Nanobody variants against a bacterial transcriptional repressor

The target is a bacterial transcriptional repressor, or possibly one domain of it.

Target sequence: MKMMTTAQLSDYLKAKGVRPSAQRIAILRYLMENPVHPTVEKIHEALVHDMPSLSLTTVYNTLNCLVAADCGVTMLTPDSRNAHFDFIEHPHAHTYCRSCGAIMDMELGGALSGDDCRGGFHVERVDVCYRGLCSDCYAKLN

Starting nanobody sequence: DVQLVESGGGLVQPGGSLRLSCAASESAFGSGLVAWYRQGPGEQRELVAVIFSDGITMYADSVKGRFTISRDNAKNMVYLLMSNLRPEDTAVYYCNRMKGGPWGQGTQVTVSS

The site on the target brings together the methionine-rich N-terminus (M1 to M4), a helix face running from Q8 to K16, a helix end at M32 and E33, and a strand leading through F87 into a loop at E89 and H90. Numbering is sequential along each chain and follows no antibody scheme.

In the starting binder, CDR2 lies against the helix face, CDR1 and CDR3 meet target F87 and E89, and framework residues touch the N-terminus. All complexes here are modeled, and all binding outcomes are predicted from them rather than measured. Edits are always to the binder, and each variant is made from and compared with the current lead, initially the starting design.

1. G30R+K99N comes out behind in the prediction. Binder G30 has no steady target contact, whereas K99 in CDR3 rests against target P35, F87 and E89, forms a salt bridge with D86 and hydrogen-bonds to the F87 backbone. Asparagine lacks lysine's reach and charge, but the variant has no reliable modeled complex, so the cost cannot be assigned to either edit.

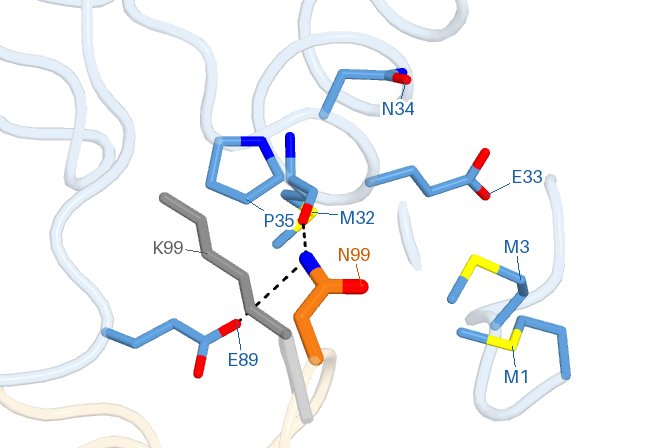
Binder edit K99N near target M32, E33, P35 and E89, with the old side chain in gray, the new one in orange and target residues in blue. In every panel, a dashed line is a polar contact in that particular model; some don't hold up in repeat predictions, and the text doesn't count them.

2. G32E+S53R is predicted to be very damaging. In the current lead, G32 only grazes target E89 and H90, and binder S53 hydrogen-bonds to the E89 backbone. Both small residues become long, charged ones, which may crowd this loop, and the new glutamate could repel target E89. The model cannot place the variant confidently, so these remain inferences.

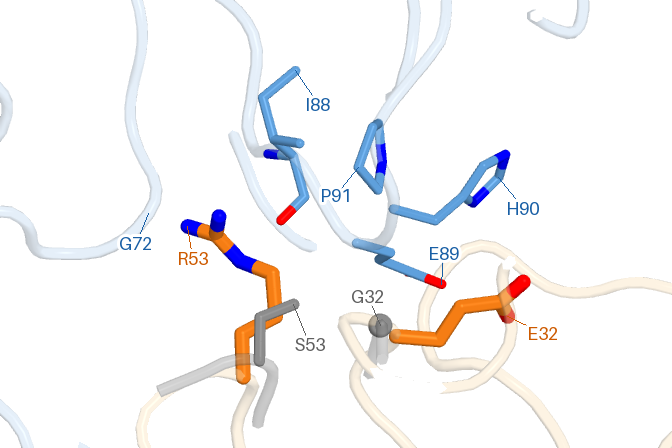
Binder edits G32E+S53R beside target I88, E89, H90 and P91.

3. G32P+F52L+R97F is far less likely to bind, by the model. Binder F52 normally sits against target M4 and Y12, while binder R97 lies along target E89 and H90. The edits remove an aromatic ring from a hydrophobic contact, take a positive charge away from an acidic neighbor and restrict the CDR1 backbone. Any of these could explain why no dependable pose emerges.

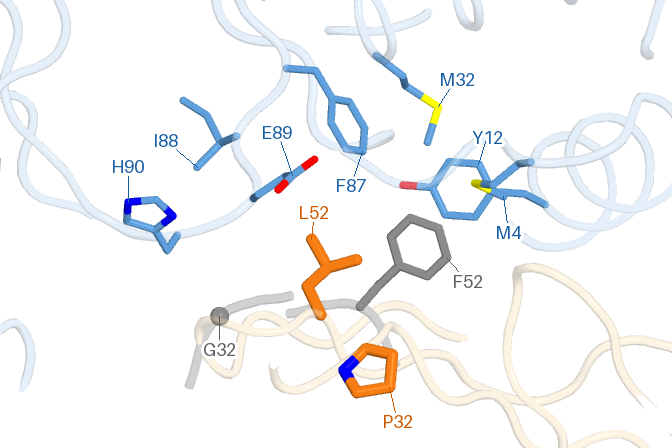
Binder edits G32P+F52L with target M4, Y12, F87 and E89.

4. S31Q+I56N is predicted to bind more weakly. Binder S31 merely brushes target P91, and binder I56 leans on target K16. Isoleucine suits the hydrocarbon stem of a lysine, and polar asparagine probably covers it less well, although the variant's placement is too uncertain to confirm this.

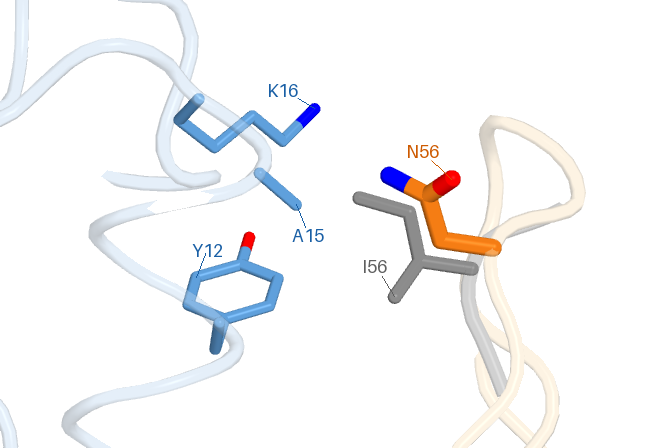
Binder edit I56N next to target Y12, A15 and K16.

5. L33G+F52M+R97S falls far behind in the prediction. Binder L33 nestles against target F87 and E89 and shares a backbone-to-backbone hydrogen bond with E89. Glycine removes that side chain and may loosen the backbone, while the other edits give up the ring at 52 and the long cationic side chain at 97. No trustworthy complex results, plausibly because several supports weaken together.

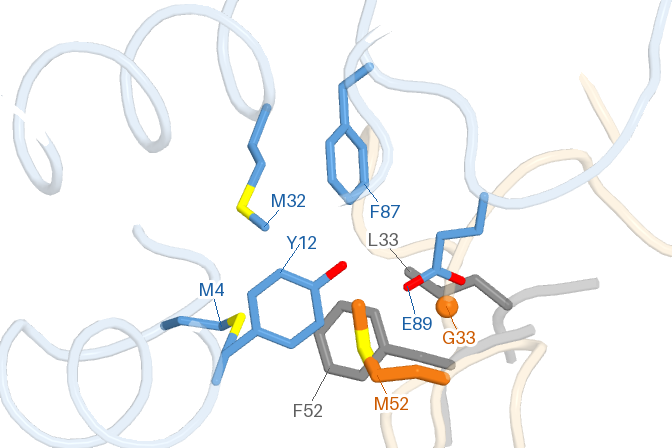
Binder edits L33G+F52M facing target M4, Y12, F87 and E89.

6. L33K+F52W+I56Y is predicted to be very harmful. A charge replaces the leucine next to target F87, and larger aromatics replace the binder residues that meet target M4, Y12 and K16. The new contacts cannot be read with confidence. Tryptophan keeps position 52 aromatic, so either aromaticity alone is insufficient or the accompanying edits carry the cost.

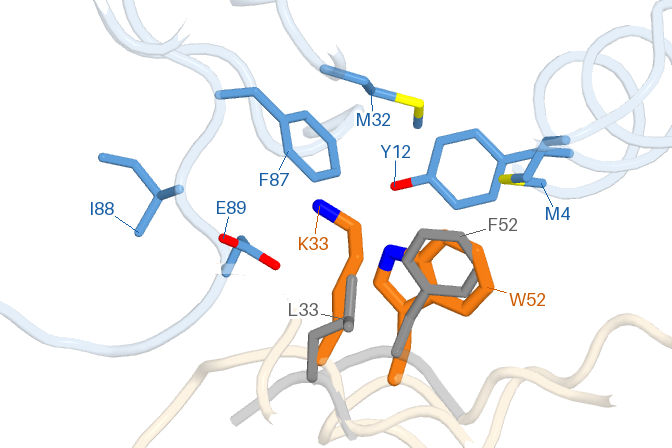
Binder edits L33K+F52W, laid onto the earlier design's pose, with target M4, Y12, F87 and E89.

7. With G32N+L33H, the binder is less likely to bind, by the model. Both edits fall where CDR1 meets the target loop at E89. Histidine is flatter and more polar than leucine and may fit target F87 less well, while asparagine adds bulk where there was no side chain. The variant has no settled pose in which to check either idea.

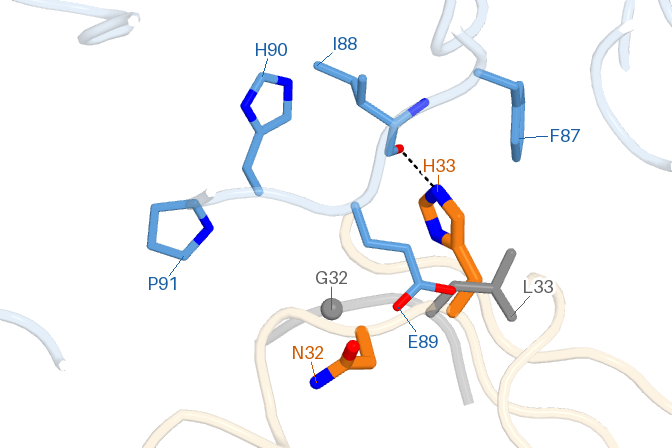
Binder edits G32N+L33H along target F87 to P91.

8. S31T+K99G is predicted to bind much more weakly. Threonine is a modest change at a binder position that hardly reaches target P91. Glycine at 99 removes the whole side chain that engages target P35, D86 and F87, and it may make CDR3 more mobile. That seems the likelier cause, but the edits are not separated and the binding geometry is unresolved. The starting design is still the current lead.

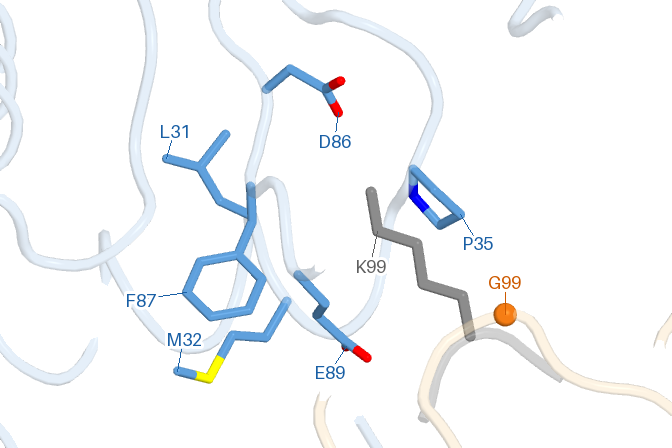
Binder edit K99G near target P35, D86, F87 and E89.

9. M58V+M98Y+K99N comes out ahead in the prediction and becomes the current lead. Where binder M98 packed only against target M4, Y98 spreads across K2, M3, M4 and M32 and hydrogen-bonds to the M4 backbone, keeping its own backbone bond to E89. Tyrosine appears well suited here, offering a ring to the methionines and a hydroxyl to the main chain. The shorter binder V58 retains target Q8 and Y12 but releases M4, which binder V50 now touches. Binder N99 gives up the lysine's packing and its salt bridge to target D86, bonds to the M32 backbone and preserves the backbone bond to E89. Binder K64 also gains a salt bridge with target D11. Y98 shows the broadest new contact, but the gain belongs to the edits jointly.

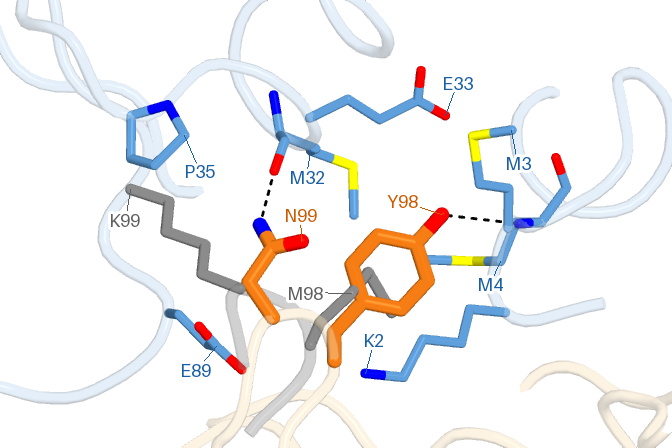
Binder edits M98Y+K99N among target K2, M3, M4, M32 and E89.

10. L33Y+F52Y+N99K is predicted to be severely damaging. In the current lead, F52 is surrounded by target M4, Y12, M32 and F87, a largely hydrophobic pocket where an added hydroxyl may find neither room nor a partner. Binder Y33 could likewise crowd target F87. Restoring lysine at 99 does not rescue the combination, whose pose is unreliable.

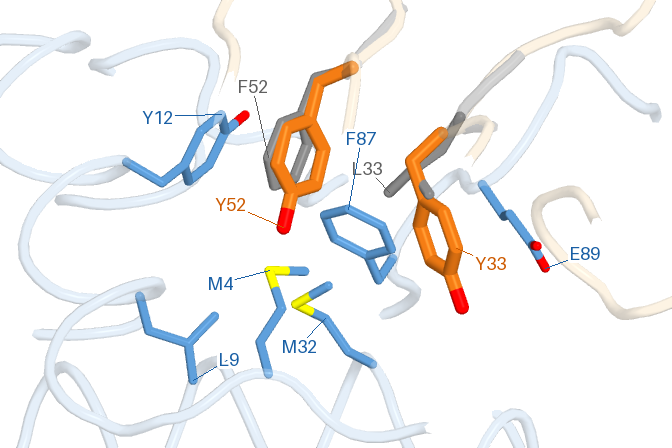
Binder edits L33Y+F52Y, laid onto the earlier design's pose, with target M4, L9, Y12, M32 and F87.

11. S27G+N99D is predicted to be harmful. Binder position 27 makes no lasting target contact before or after. At 99, aspartate resembles asparagine in shape, but its charged side chain cannot donate a hydrogen bond. The bond to the target M32 backbone disappears, leaving only a glancing touch, and binder residues 98 and 99 both lose their backbone bonds to target E89. Repulsion from target E33 and E89 may be displacing CDR3, though an effect of the glycine cannot be excluded.

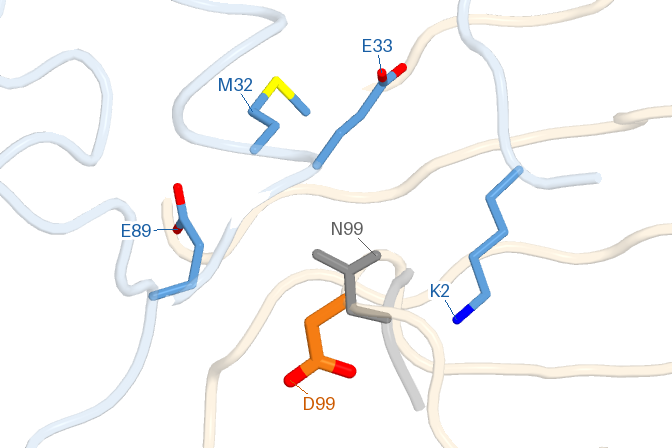
Binder edit N99D with target K2, M32, E33 and E89.

12. V58L+Y98F comes out behind the current lead in the prediction. Lacking the hydroxyl, binder F98 makes no hydrogen bond to the target M4 backbone. It also loses its backbone bond to target E89 and packs only against M1 and M32. Binder L58 keeps target Q8 but trades Y12 for M4 and D11. Elsewhere, binder F52 parts from target F87, and binder Y37 and W103 leave target K2, with Y37 moving to M1. This suggests that the hydroxyl holds the ring in place, although the larger leucine could also shift the interface.

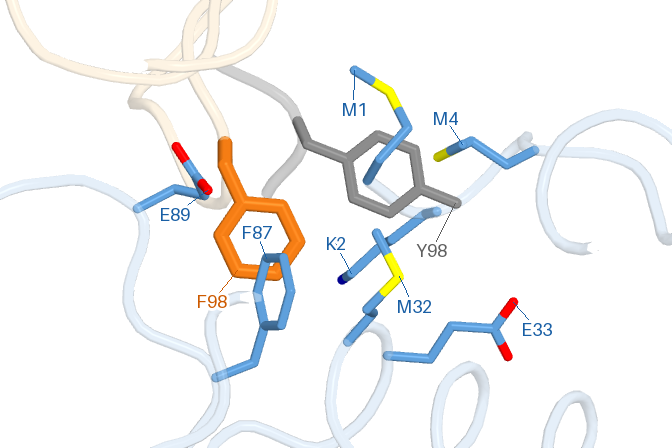
Binder edit Y98F beside target M1, M4, M32 and E89.

13. G32R+Y59F is predicted to bind more weakly. Unlike the glycine, binder R32 engages the target extensively: it forms a salt bridge with D70, lies against G72, F87, I88 and E89, and hydrogen-bonds to the I88 and E89 backbones. However, binder L33 loses its backbone pairing with target E89, and binder F52 loses target F87. Binder F59 keeps the backbone bond to target Q8. The arginine's new contacts may come at the expense of more valuable ones.

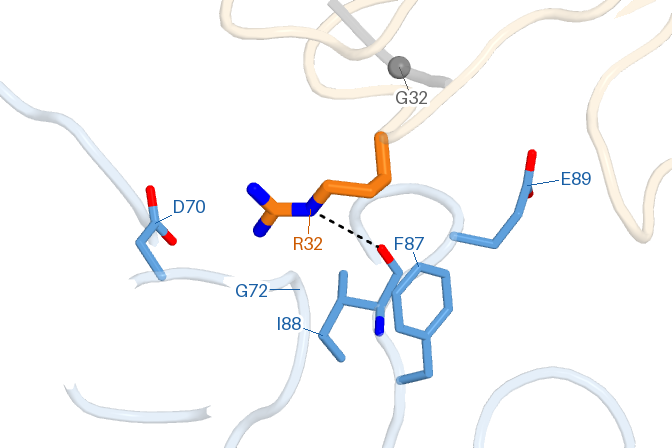
Binder edit G32R, with the old binder laid onto the new pose, near target D70, G72, F87, I88 and E89.

14. Y59F+N99S is predicted to be advantageous, and both edits pass into the current lead. Binder S99 drops the asparagine's bond to the target M32 backbone and instead hydrogen-bonds to E89 through both side chain and backbone. A short hydroxyl donor is a natural partner for a carboxylate. Binder position 59 holds target Q8 through its backbone, so that bond survives the change of ring. Binder D54 now packs against target K16, while binder Y98 and W103 lose target K2. The serine is the more visible explanation, but neither edit is tested alone.

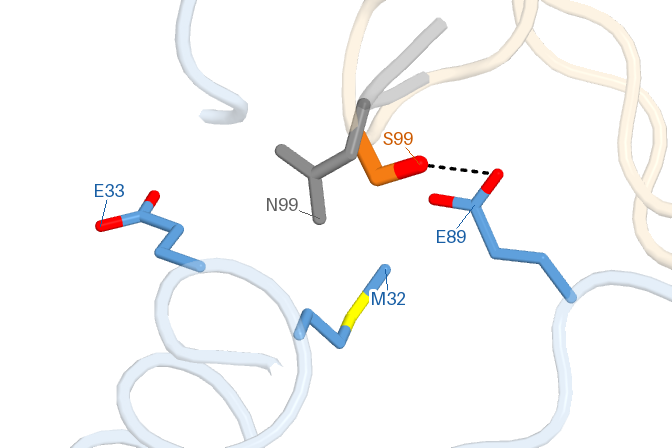
Binder edit N99S next to target M32, E33 and E89.

15. F52Y+D54Y+V58L is much less likely to bind, by the model. In the current lead, D54 hydrogen-bonds to target Y12 and forms a salt bridge with K16, a charge pairing that tyrosine cannot supply. The other edits again add a hydroxyl at the hydrophobic pocket and enlarge the residue facing target Q8 and Y12. CDR2 may no longer match the helix, though there is no credible pose to show it.

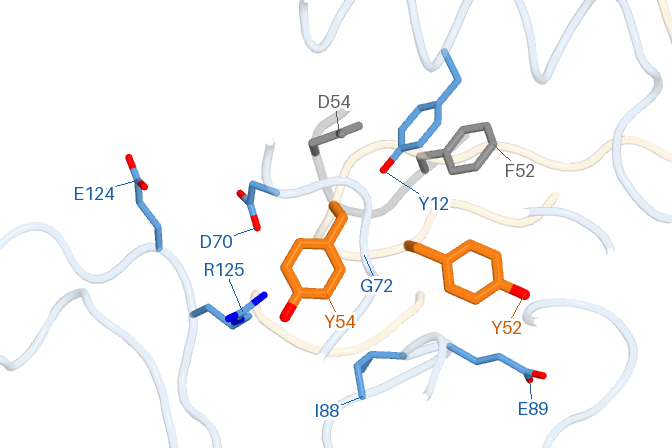
Binder edits F52Y+D54Y with target Y12, D70, I88, E89, E124 and R125.

16. L33R+F52L+D54N lands far behind in the prediction. Arginine puts a charge where binder L33 meets target F87, leucine probably fills the pocket between target M4, Y12, M32 and F87 less fully, and asparagine removes the charge paired with target K16. With the variant's placement uncertain, their shares of the loss are unknown.

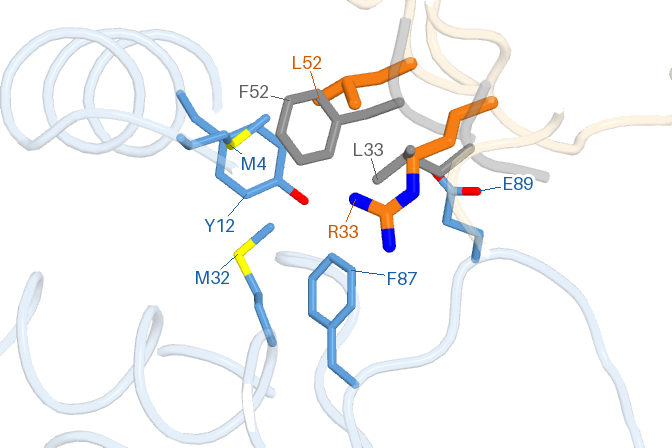
Binder edits L33R+F52L near target M4, Y12, M32, F87 and E89.

17. V58Q+F59Y+Y98D is predicted to be highly damaging, leaving the current lead unchanged. There, binder Y98 lies across target M3, M4, M32 and E33 and hydrogen-bonds to E33 and the M4 backbone. Aspartate removes the ring and would bring negative charge near target E33 and E89. Glutamine at 58 replaces a compact hydrophobic contact, while F59Y simply restores the original residue. The aspartate is the main suspect on chemical grounds only, since the model finds no convincing complex.

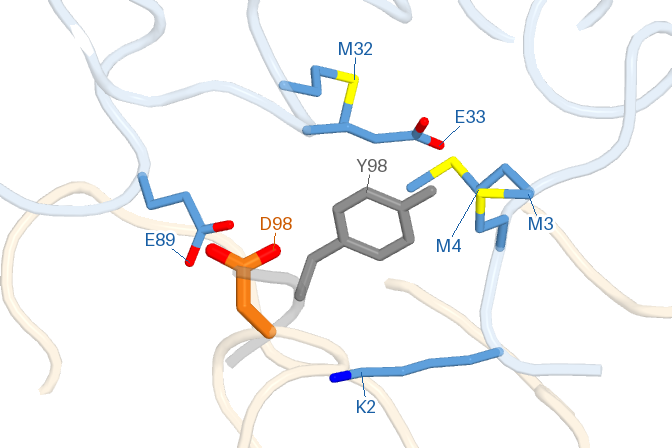
Binder edit Y98D, laid onto the earlier design's pose, with target M3, M4, M32, E33 and E89.

The best design overall is variant 14, which differs from the start by M58V+Y59F+M98Y+K99S. It comes out far ahead of the starting design in the prediction, with moderate confidence in its modeled interface.

Final nanobody sequence: DVQLVESGGGLVQPGGSLRLSCAASESAFGSGLVAWYRQGPGEQRELVAVIFSDGITVFADSVKGRFTISRDNAKNMVYLLMSNLRPEDTAVYYCNRYSGGPWGQGTQVTVSS

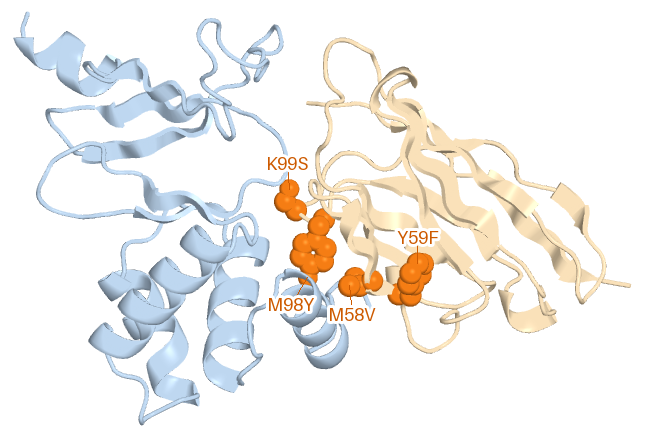
The whole final complex, with the target in pale blue, the binder in pale orange and the side chains that differ from the start as orange spheres.

Against this target, the predictions favor a close-fitting aromatic center bordered by hydrogen bonds and salt bridges. Binder position 52 does best as phenylalanine among target M4, Y12, M32 and F87, and position 98 as tyrosine, with its ring against the methionines and its hydroxyl available for bonding. Target E89 serves as a polar anchor, held by the backbones of binder L33, Y98 and S99 and by the small neutral donor at 99. Along the helix, the favored binder has compact V58 against target Q8 and Y12, hydrophobic I56 against Y12 and A15, and a backbone bond from 59 to Q8. Binder D54 and K64 complement the charges of target K16 and D11, respectively.

The predictions disfavor variants that replace binder L33, F52 or D54, enlarge G32, remove the hydroxyl at 98, or put an acidic residue at 98 or 99. Because every variant combines edits, these preferences are inferred from patterns. Added contacts appear worthwhile only when the hydrophobic center and the backbone bonds to target E89 stay in place.